The target is the phage DNA packaging protein Nu1 from Tepidimonas.

Target sequence: MGVSIREFAASLGVSHEAIRKAISRGEIAQEPDGSIDPARNAGWQPRAQARSLPKAEAAAPEPSSAIPDYSKSRAIREAYAARLAKLEFEERAGKLVSADEARIEQFRIARALRDRLLQLPAKLAPQLVALIADDPDVVAVETMLETELRELLSEFVQDL

Starting minibinder: MGFVFSEADRRRLRRRARNIKEFVENLPLSSFVKRILKESIDEFFDIIEEILEEIARRRRRRR

The predicted pose of the binder on its target:
């Protein structure tokens, strides 16, 4: 179930340019047809970037009335409530990004282990030939394999 | 004399693979990492069996 880049960006409240840059960086997975699966990319957020609203660089000061006005008090309370709602939303979004970061880290760990493990057979092949040539029995091979695997796994876990 | 990679040898290697996978279950790793690692251990032993079969084939062919 894929959506267009524009639809995905709209659902997150970001520009489609931000989504395209994330795709180019490999943070968002794009389907072969060019769509984006929201479930596959759930929890993606722009990270640790200074996100500012468009600045009113020409902040012309509104001339304030000298007459007290109840509408200013109401406007201030509404702005405060909106600010609190925004902070609450950003806190929830931060939790989703944190979960996604943990998932990405687990994938990285698993891939590193798999890659190291599957490099061993080619490295061990000459030793396998030598062991079989010396004693045509699989027992020495079994012992060497178990030793190498246990050492690799233990060292990897220690280095985490 | 030749080297034969028998079905009994294959069963012993598969038992070793199971033992290593049990060791993995006891490591301080996430369930996801453990699952991927156990699958990779199966793939590792498949490659080893292919190497041993090739060694056996080459030692037979020299005759």
């Amino acid at each position: 179930m894929g959506v267009s880049i524009r639809e995905f960006a709209a659902s997150l409240g970001v520009s489609h340019e931000a989504i395209r840059k994330a795709i180019s960086r490999g943070e968002i997975a794009q389907e072969p047809d060019g769509s984006i699966d929201p479930a596959r990319n759930a929890g993606w957020q722009p990270r640790a970037q200074a996100r500012s609203l468009p600045k009113a660089e020409a902040a012309a000061p509104e001339p304030s009335s000298a007459i007290p006005d109840y509408s200013k008090s109401r406007a201030i309370r509404e702005a405060y409530a909106a600010r609190l709602a925004k902070l609450e939303f950003e806190e929830r979004a931060g939790k989703l990004v944190s979960a996604d970061e943990a998932r990405i880290e687990q994938f990285r760990i698993a891939r590193a282990l798999r890659d190291r493990l599957l490099q061993l057979p080619a490295k061990l092949a000459p030793q396998l030939v030598a062991l079989i040539a010396d004693d045509p029995d699989v027992v020495a091979v079994e012992t060497m394999l178990e030793t190498e695997l246990r050492e690799l796994l233990s060292e990897f876990v220690q280095d985490l | 004399m030749g080297f034969v990679f028998s079905e009994a040898d294959r069963r012993r290697l598969r038992r070793r693979a199971r033992n290593i996978k049990e060791f993995v279950e006891n490591l301080p790793l996430s369930s996801f990492v453990k699952r991927i690692l156990k699958e990779s251990i199966d793939e590792f032993f498949d490659i080893i069996e292919e190497i041993l079969e090739e060694i056996a084939r080459r030692r037979r062919r020299r005759r």

All structures and effects described here came from computation, and none was measured in an experiment.

Round 1 tried I51V in the binder's second helix, where the isoleucine lay against the target's P121 and L128. Predicted affinity decreased sharply, and the starting design remained the parent sequence, the one to which each new swap was applied and compared. The model could not place the variant reliably. Valine is one carbon shorter and may have loosened the fit, though that hardly explains so large a drop.

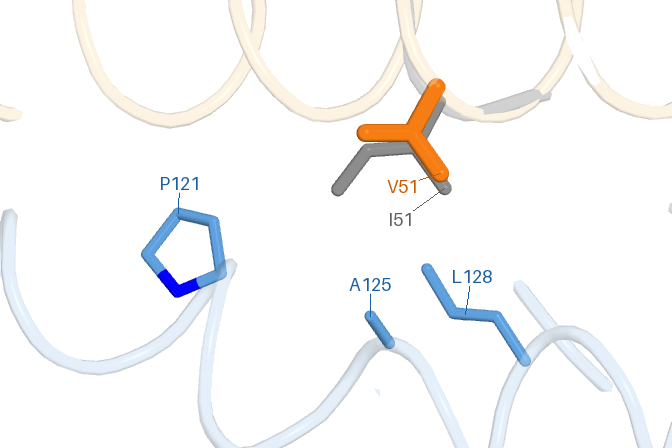
I51V laid onto the earlier pose near target P121, A125 and L128, with the old side chain gray, the new one orange and target residues blue. In every panel, a dashed line is a polar contact in that particular model; some don't hold up in repeat predictions, and the text doesn't count them.

Round 2 combined F44R+F45Y in the same helix. F44 sat among the target's L117, L120, P121, L145 and L149, while F45 touched L149. The pair was computed to be strongly unfavorable and was dropped. No dependable complex emerged. Burying a charge in that hydrophobic patch was the likelier problem, but the two swaps were not separated.

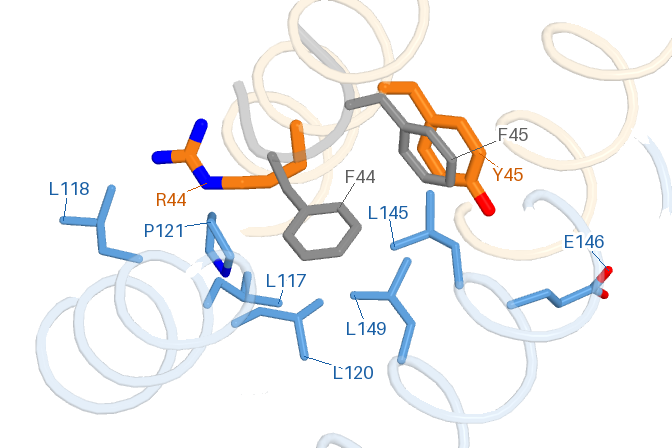
F44R+F45Y with target L117, L118, L120, P121, L145, E146 and L149.

In round 3, S40H replaced a small second-helix residue that rested against the target's R114. The variant was far less likely to bind, by the model, and was discarded. Its position on the target was uncertain, perhaps because a rigid ring needed more room than serine had occupied.

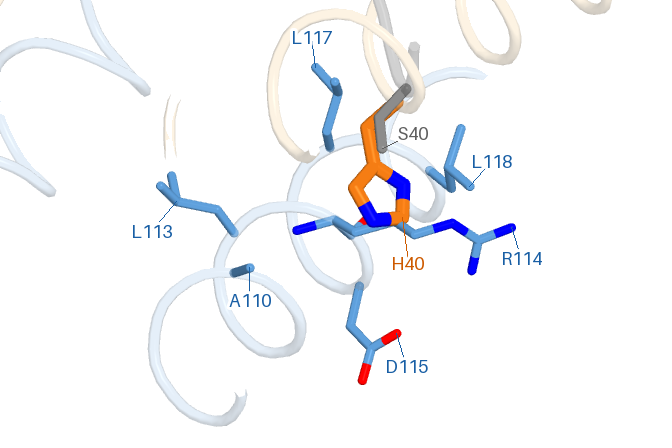
S40H laid onto the earlier pose, with target A110, L113, R114, D115, L117 and L118.

Round 4 moved to the binder's first helix with F23M, where the phenylalanine contacted the target's R150 and L153. This was predicted to diminish binding, so F23 stayed. Methionine reached the same two residues, and binder L52 picked up target V141, but the binder's I20 and L29 lost the target's E146 and V157, respectively. A flat ring probably suited the arginine and leucine better than a flexible chain did.

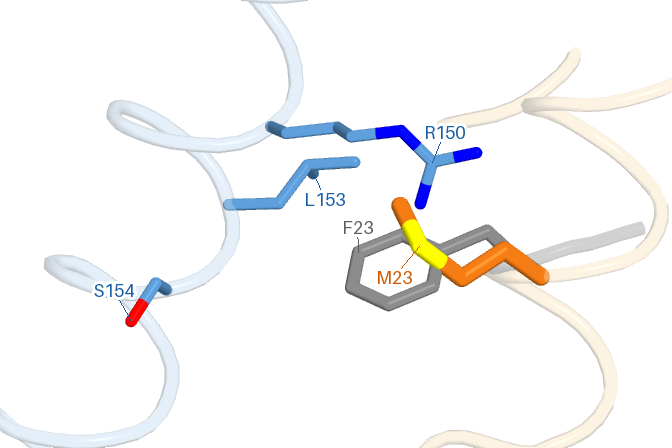
F23M beside target R150, L153 and S154.

Round 5 paired F44M+I55F. F44 filled the hydrophobic patch around target L120, and I55, farther along the second helix, met the target's L128, V129 and I132. Predicted affinity fell steeply, and neither swap was kept. M44 retained L120, P121 and L149 but lost L117 and L145, while F55 traded L128 for A133. Binder I51 also lost L128. Both replacements were hydrophobic, which suggested that shape mattered too, although either could have caused the decline.

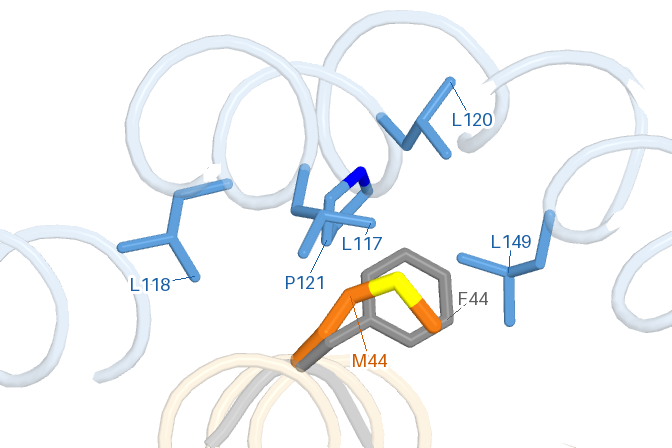
F44M with target L117, L118, L120, P121 and L149, the old binder laid onto the new pose.

Round 6 tested I41V, at a second-helix position that only grazed the target's L117. Predicted binding was essentially unchanged, and the parent sequence stood. Valine grazed L117 too, so the missing carbon had probably contributed little. Binder F5 lost target V138, and the salt bridge from binder R12 to target D137 disappeared, with no evident net cost.

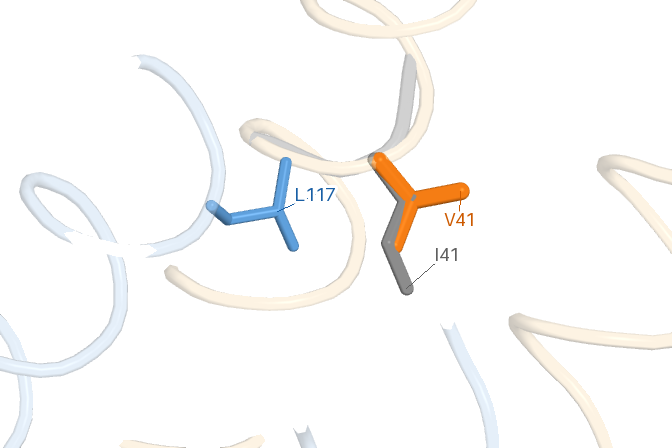
I41V next to target L117.

Round 7 introduced S40R+I48A. The serine adjoined target R114, and I48, two helical turns later, contacted the target's P121 and L145. Together they were predicted to diminish binding severely and were rejected. The model found no convincing arrangement. Arginine would have put bulk and positive charge beside R114, while alanine would have removed hydrophobic surface, so both were plausible causes.

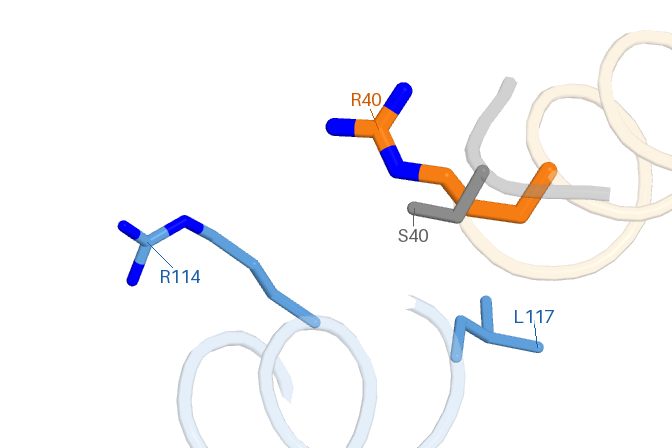
S40R with target R114 and L117.

Round 8 tried F23Y, again at the ring lying against the target's R150 and L153. The swap was computed to be neutral and was not adopted. Tyrosine preserved both contacts. Set beside the methionine result, this suggested that the site preferred an aromatic ring and tolerated an added hydroxyl.

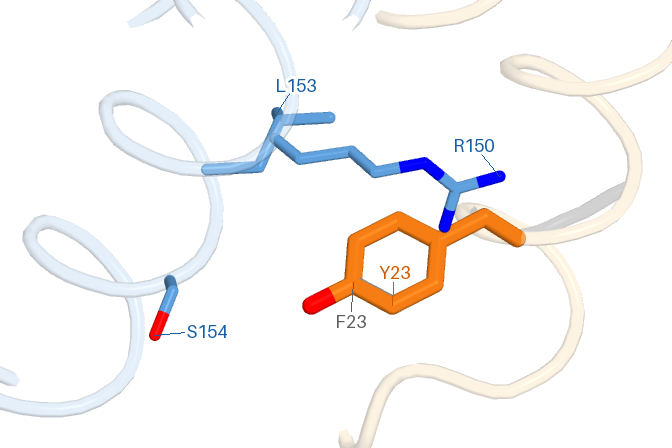
F23Y beside target R150, L153 and S154.

In round 9 the swaps were F44R+R59K. F44 was nestled among the target's leucines and P121, whereas R59, near the end of the second helix, only brushed target I132 and A133. By the model, this variant was much less likely to bind, and it was set aside. It had no reliable placement. Both variants carrying R44 had now behaved this way, pointing toward buried charge, although F44R was never tested alone.

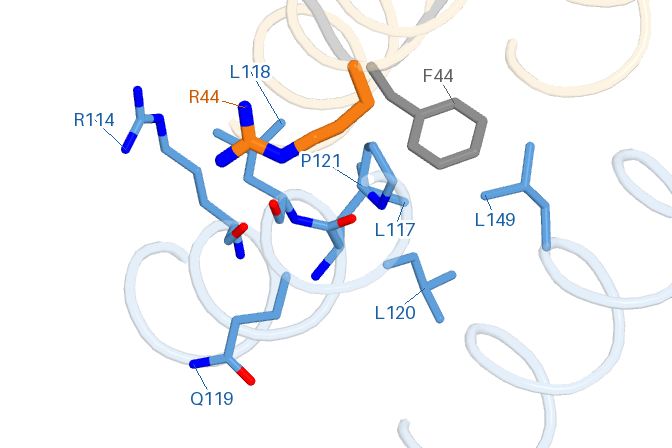
F44R laid onto the earlier pose, with target R114, L117, L118, Q119, L120, P121 and L149.

Round 10 made I51E+I55E, replacing two isoleucines that together covered the target's P121, L128, V129 and I132. The combination was computed to be highly unfavorable and went no further. E51 made only glancing contact with target S73 and L128, and E55 had no consistent partner. New contacts elsewhere, including binder F32 with target E91, did not compensate. The nonpolar stretch presumably offered carboxylates nothing to replace the water they would shed.

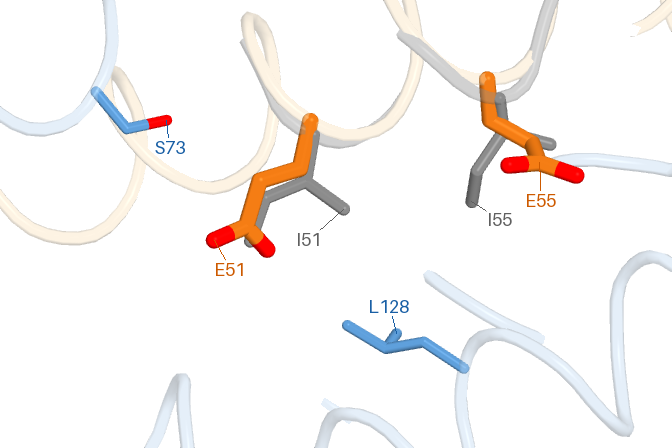
I51E+I55E with target S73 and L128, the old binder laid onto the new pose.

Round 11 tested F32Y+F45M. F32, at the start of the second helix, touched the target's Q106 and F107, and F45 touched its L149. Predicted affinity decreased, so both phenylalanines were retained. Y32 kept Q106 but exchanged F107 for A110, M45 had no lasting target contact, and binder I51 lost target P121. Losing the contact between the two aromatic residues, the cover over L149, or both could have been responsible.

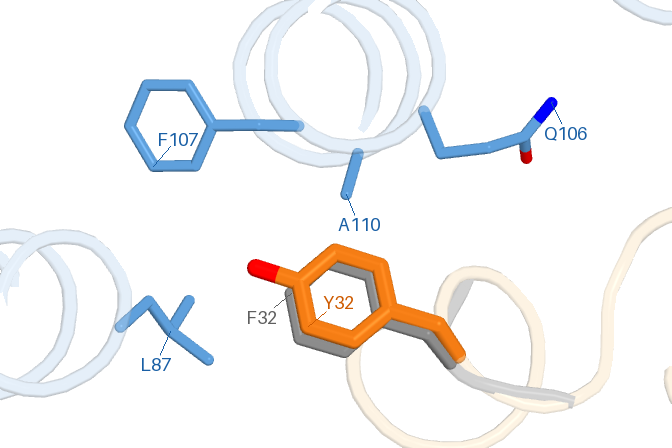
F32Y with target L87, Q106, F107 and A110, the old binder laid onto the new pose.

Round 12 brought R16K+L27M. R16, in the first helix, formed salt bridges with the target's E142 and E146, while L27, in the connecting loop, leaned on target V157. The variant was about as likely to bind as the parent sequence, by the model, and was not carried forward. Lysine maintained both bridges, and methionine reached L153 as well as V157, while the binder's F5 and R12 lost target V138 and D137, respectively. Each swap conserved the original chemistry, which probably explained the even result.

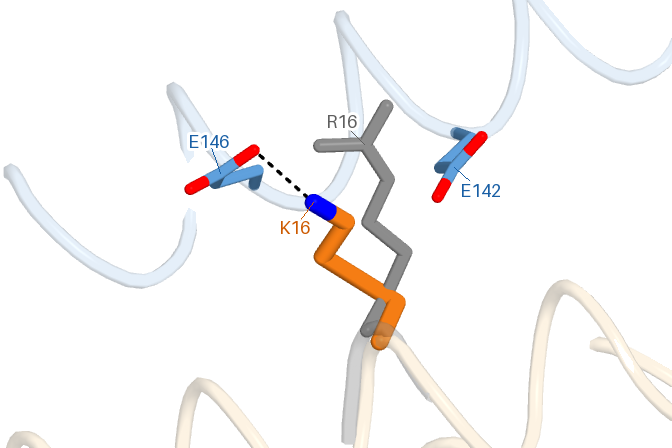
R16K with target E142 and E146.

Round 13 combined G2D+R16K. G2, in the binder's N-terminal loop, skimmed the target's P136, and R16 bridged its E142 and E146. The pair was predicted to boost binding and became the new parent sequence. D2 still only skimmed P136, K16 bridged just E146, and the bridge from binder R12 to target D137 was lost. These contacts did not explain the gain. Aspartate might have restrained the flexible terminus, but neither swap was tested alone.

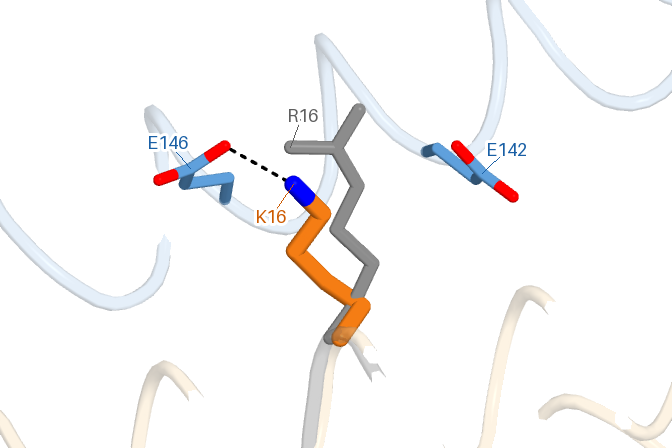
R16K near target E142 and E146.

Round 14 applied L37A to that sequence, shortening a second-helix leucine that contacted the target's L113 and L153. Predicted affinity increased, and the swap was kept. Alanine only lightly touched L113 and L117, but its neighbors rearranged: binder V24 reached target L153, S40 gained L117, and F44 exchanged L117 for L124. The leucine may have acted as a spacer, with its removal letting the surrounding helices settle more comfortably against the target.

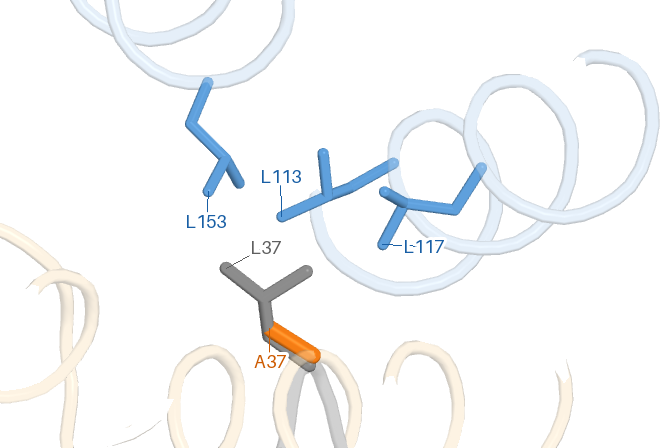
L37A with target L113, L117 and L153.

Round 15 tried I51V on the updated parent sequence, where I51 still met the target's P121 and L128. Predicted affinity held roughly steady, and isoleucine stayed. Valine lost P121 and made only faint contact with L128. The contrast with round 1 suggested that the cost of this swap depended on the rest of the binder, whose accumulated changes may have made up for a looser fit here.

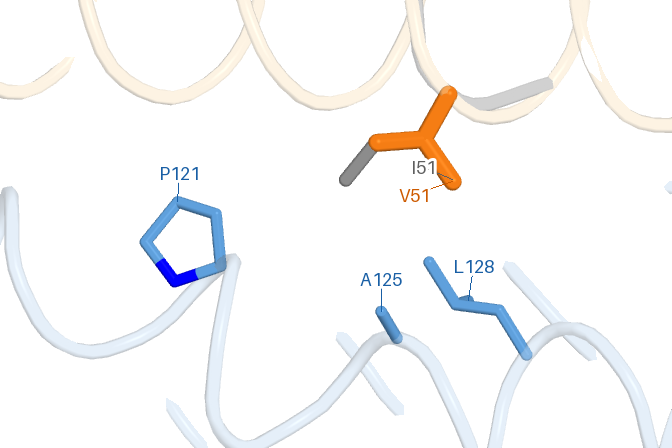
I51V with target P121, A125 and L128.

Round 16 tested V33Y near the start of the second helix, where valine contacted the target's I109 and A110. It was computed to make little difference and was not retained. Tyrosine kept both contacts and added Q106, F156 and L160, and binder L29 also reached F156. However, binder S30 lost its hydrogen bond to Q106, and F44 lost target L124. The gains and losses may have cancelled.

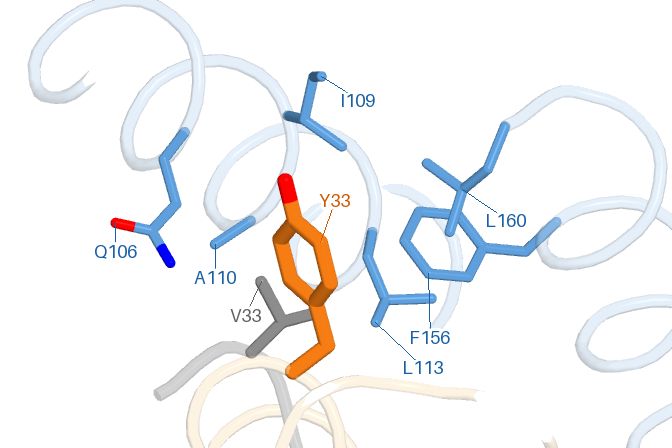
V33Y with target Q106, I109, A110, L113, F156 and L160.

The best design overall was the round 14 sequence, G2D+R16K+L37A. It had a confidently modelled interface and was predicted to bind far better than the starting design.

Final minibinder: MDFVFSEADRRRLRRKARNIKEFVENLPLSSFVKRIAKESIDEFFDIIEEILEEIARRRRRRR

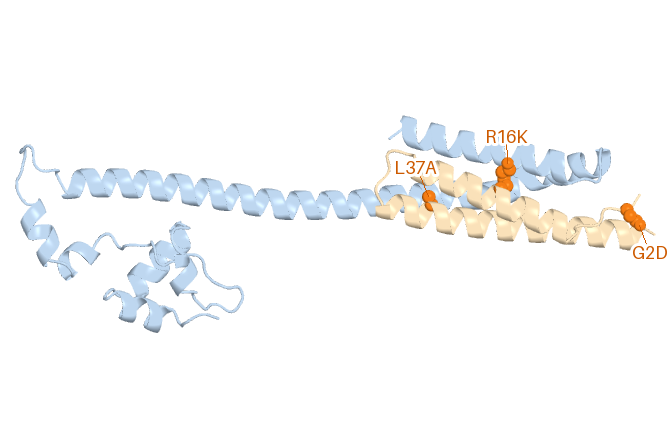
The whole final complex, with the target pale blue, the binder pale orange and side chains that differ from the start shown as orange spheres.

For this target, the predictions favored a hydrophobic binder face with well-matched side chain sizes. At its center, F44 met the target's L120, P121, L124, L145 and L149, supported by F45 and I48, while I51 and I55 extended the cover toward target L128, V129 and I132. Every variant that put a charge at binder position 44, 51 or 55 fared much worse in the model, though each carried two swaps. Position 23 favored phenylalanine or tyrosine against target R150 and L153, and the best design kept F32 against target Q106 and F107.

Charges sat best where they had partners, with binder R12 and K16 facing the target's E142 and E146, and binder E43 facing its R114. Small residues were favored at binder positions 37 and 40, where alanine beat leucine and serine beat histidine. Positions 33 and 41 were more forgiving. The predictions argued against charging the hydrophobic face, crowding position 40 or replacing the ring at position 23 with methionine, and they showed that a larger side chain with more contacts need not improve modelled binding.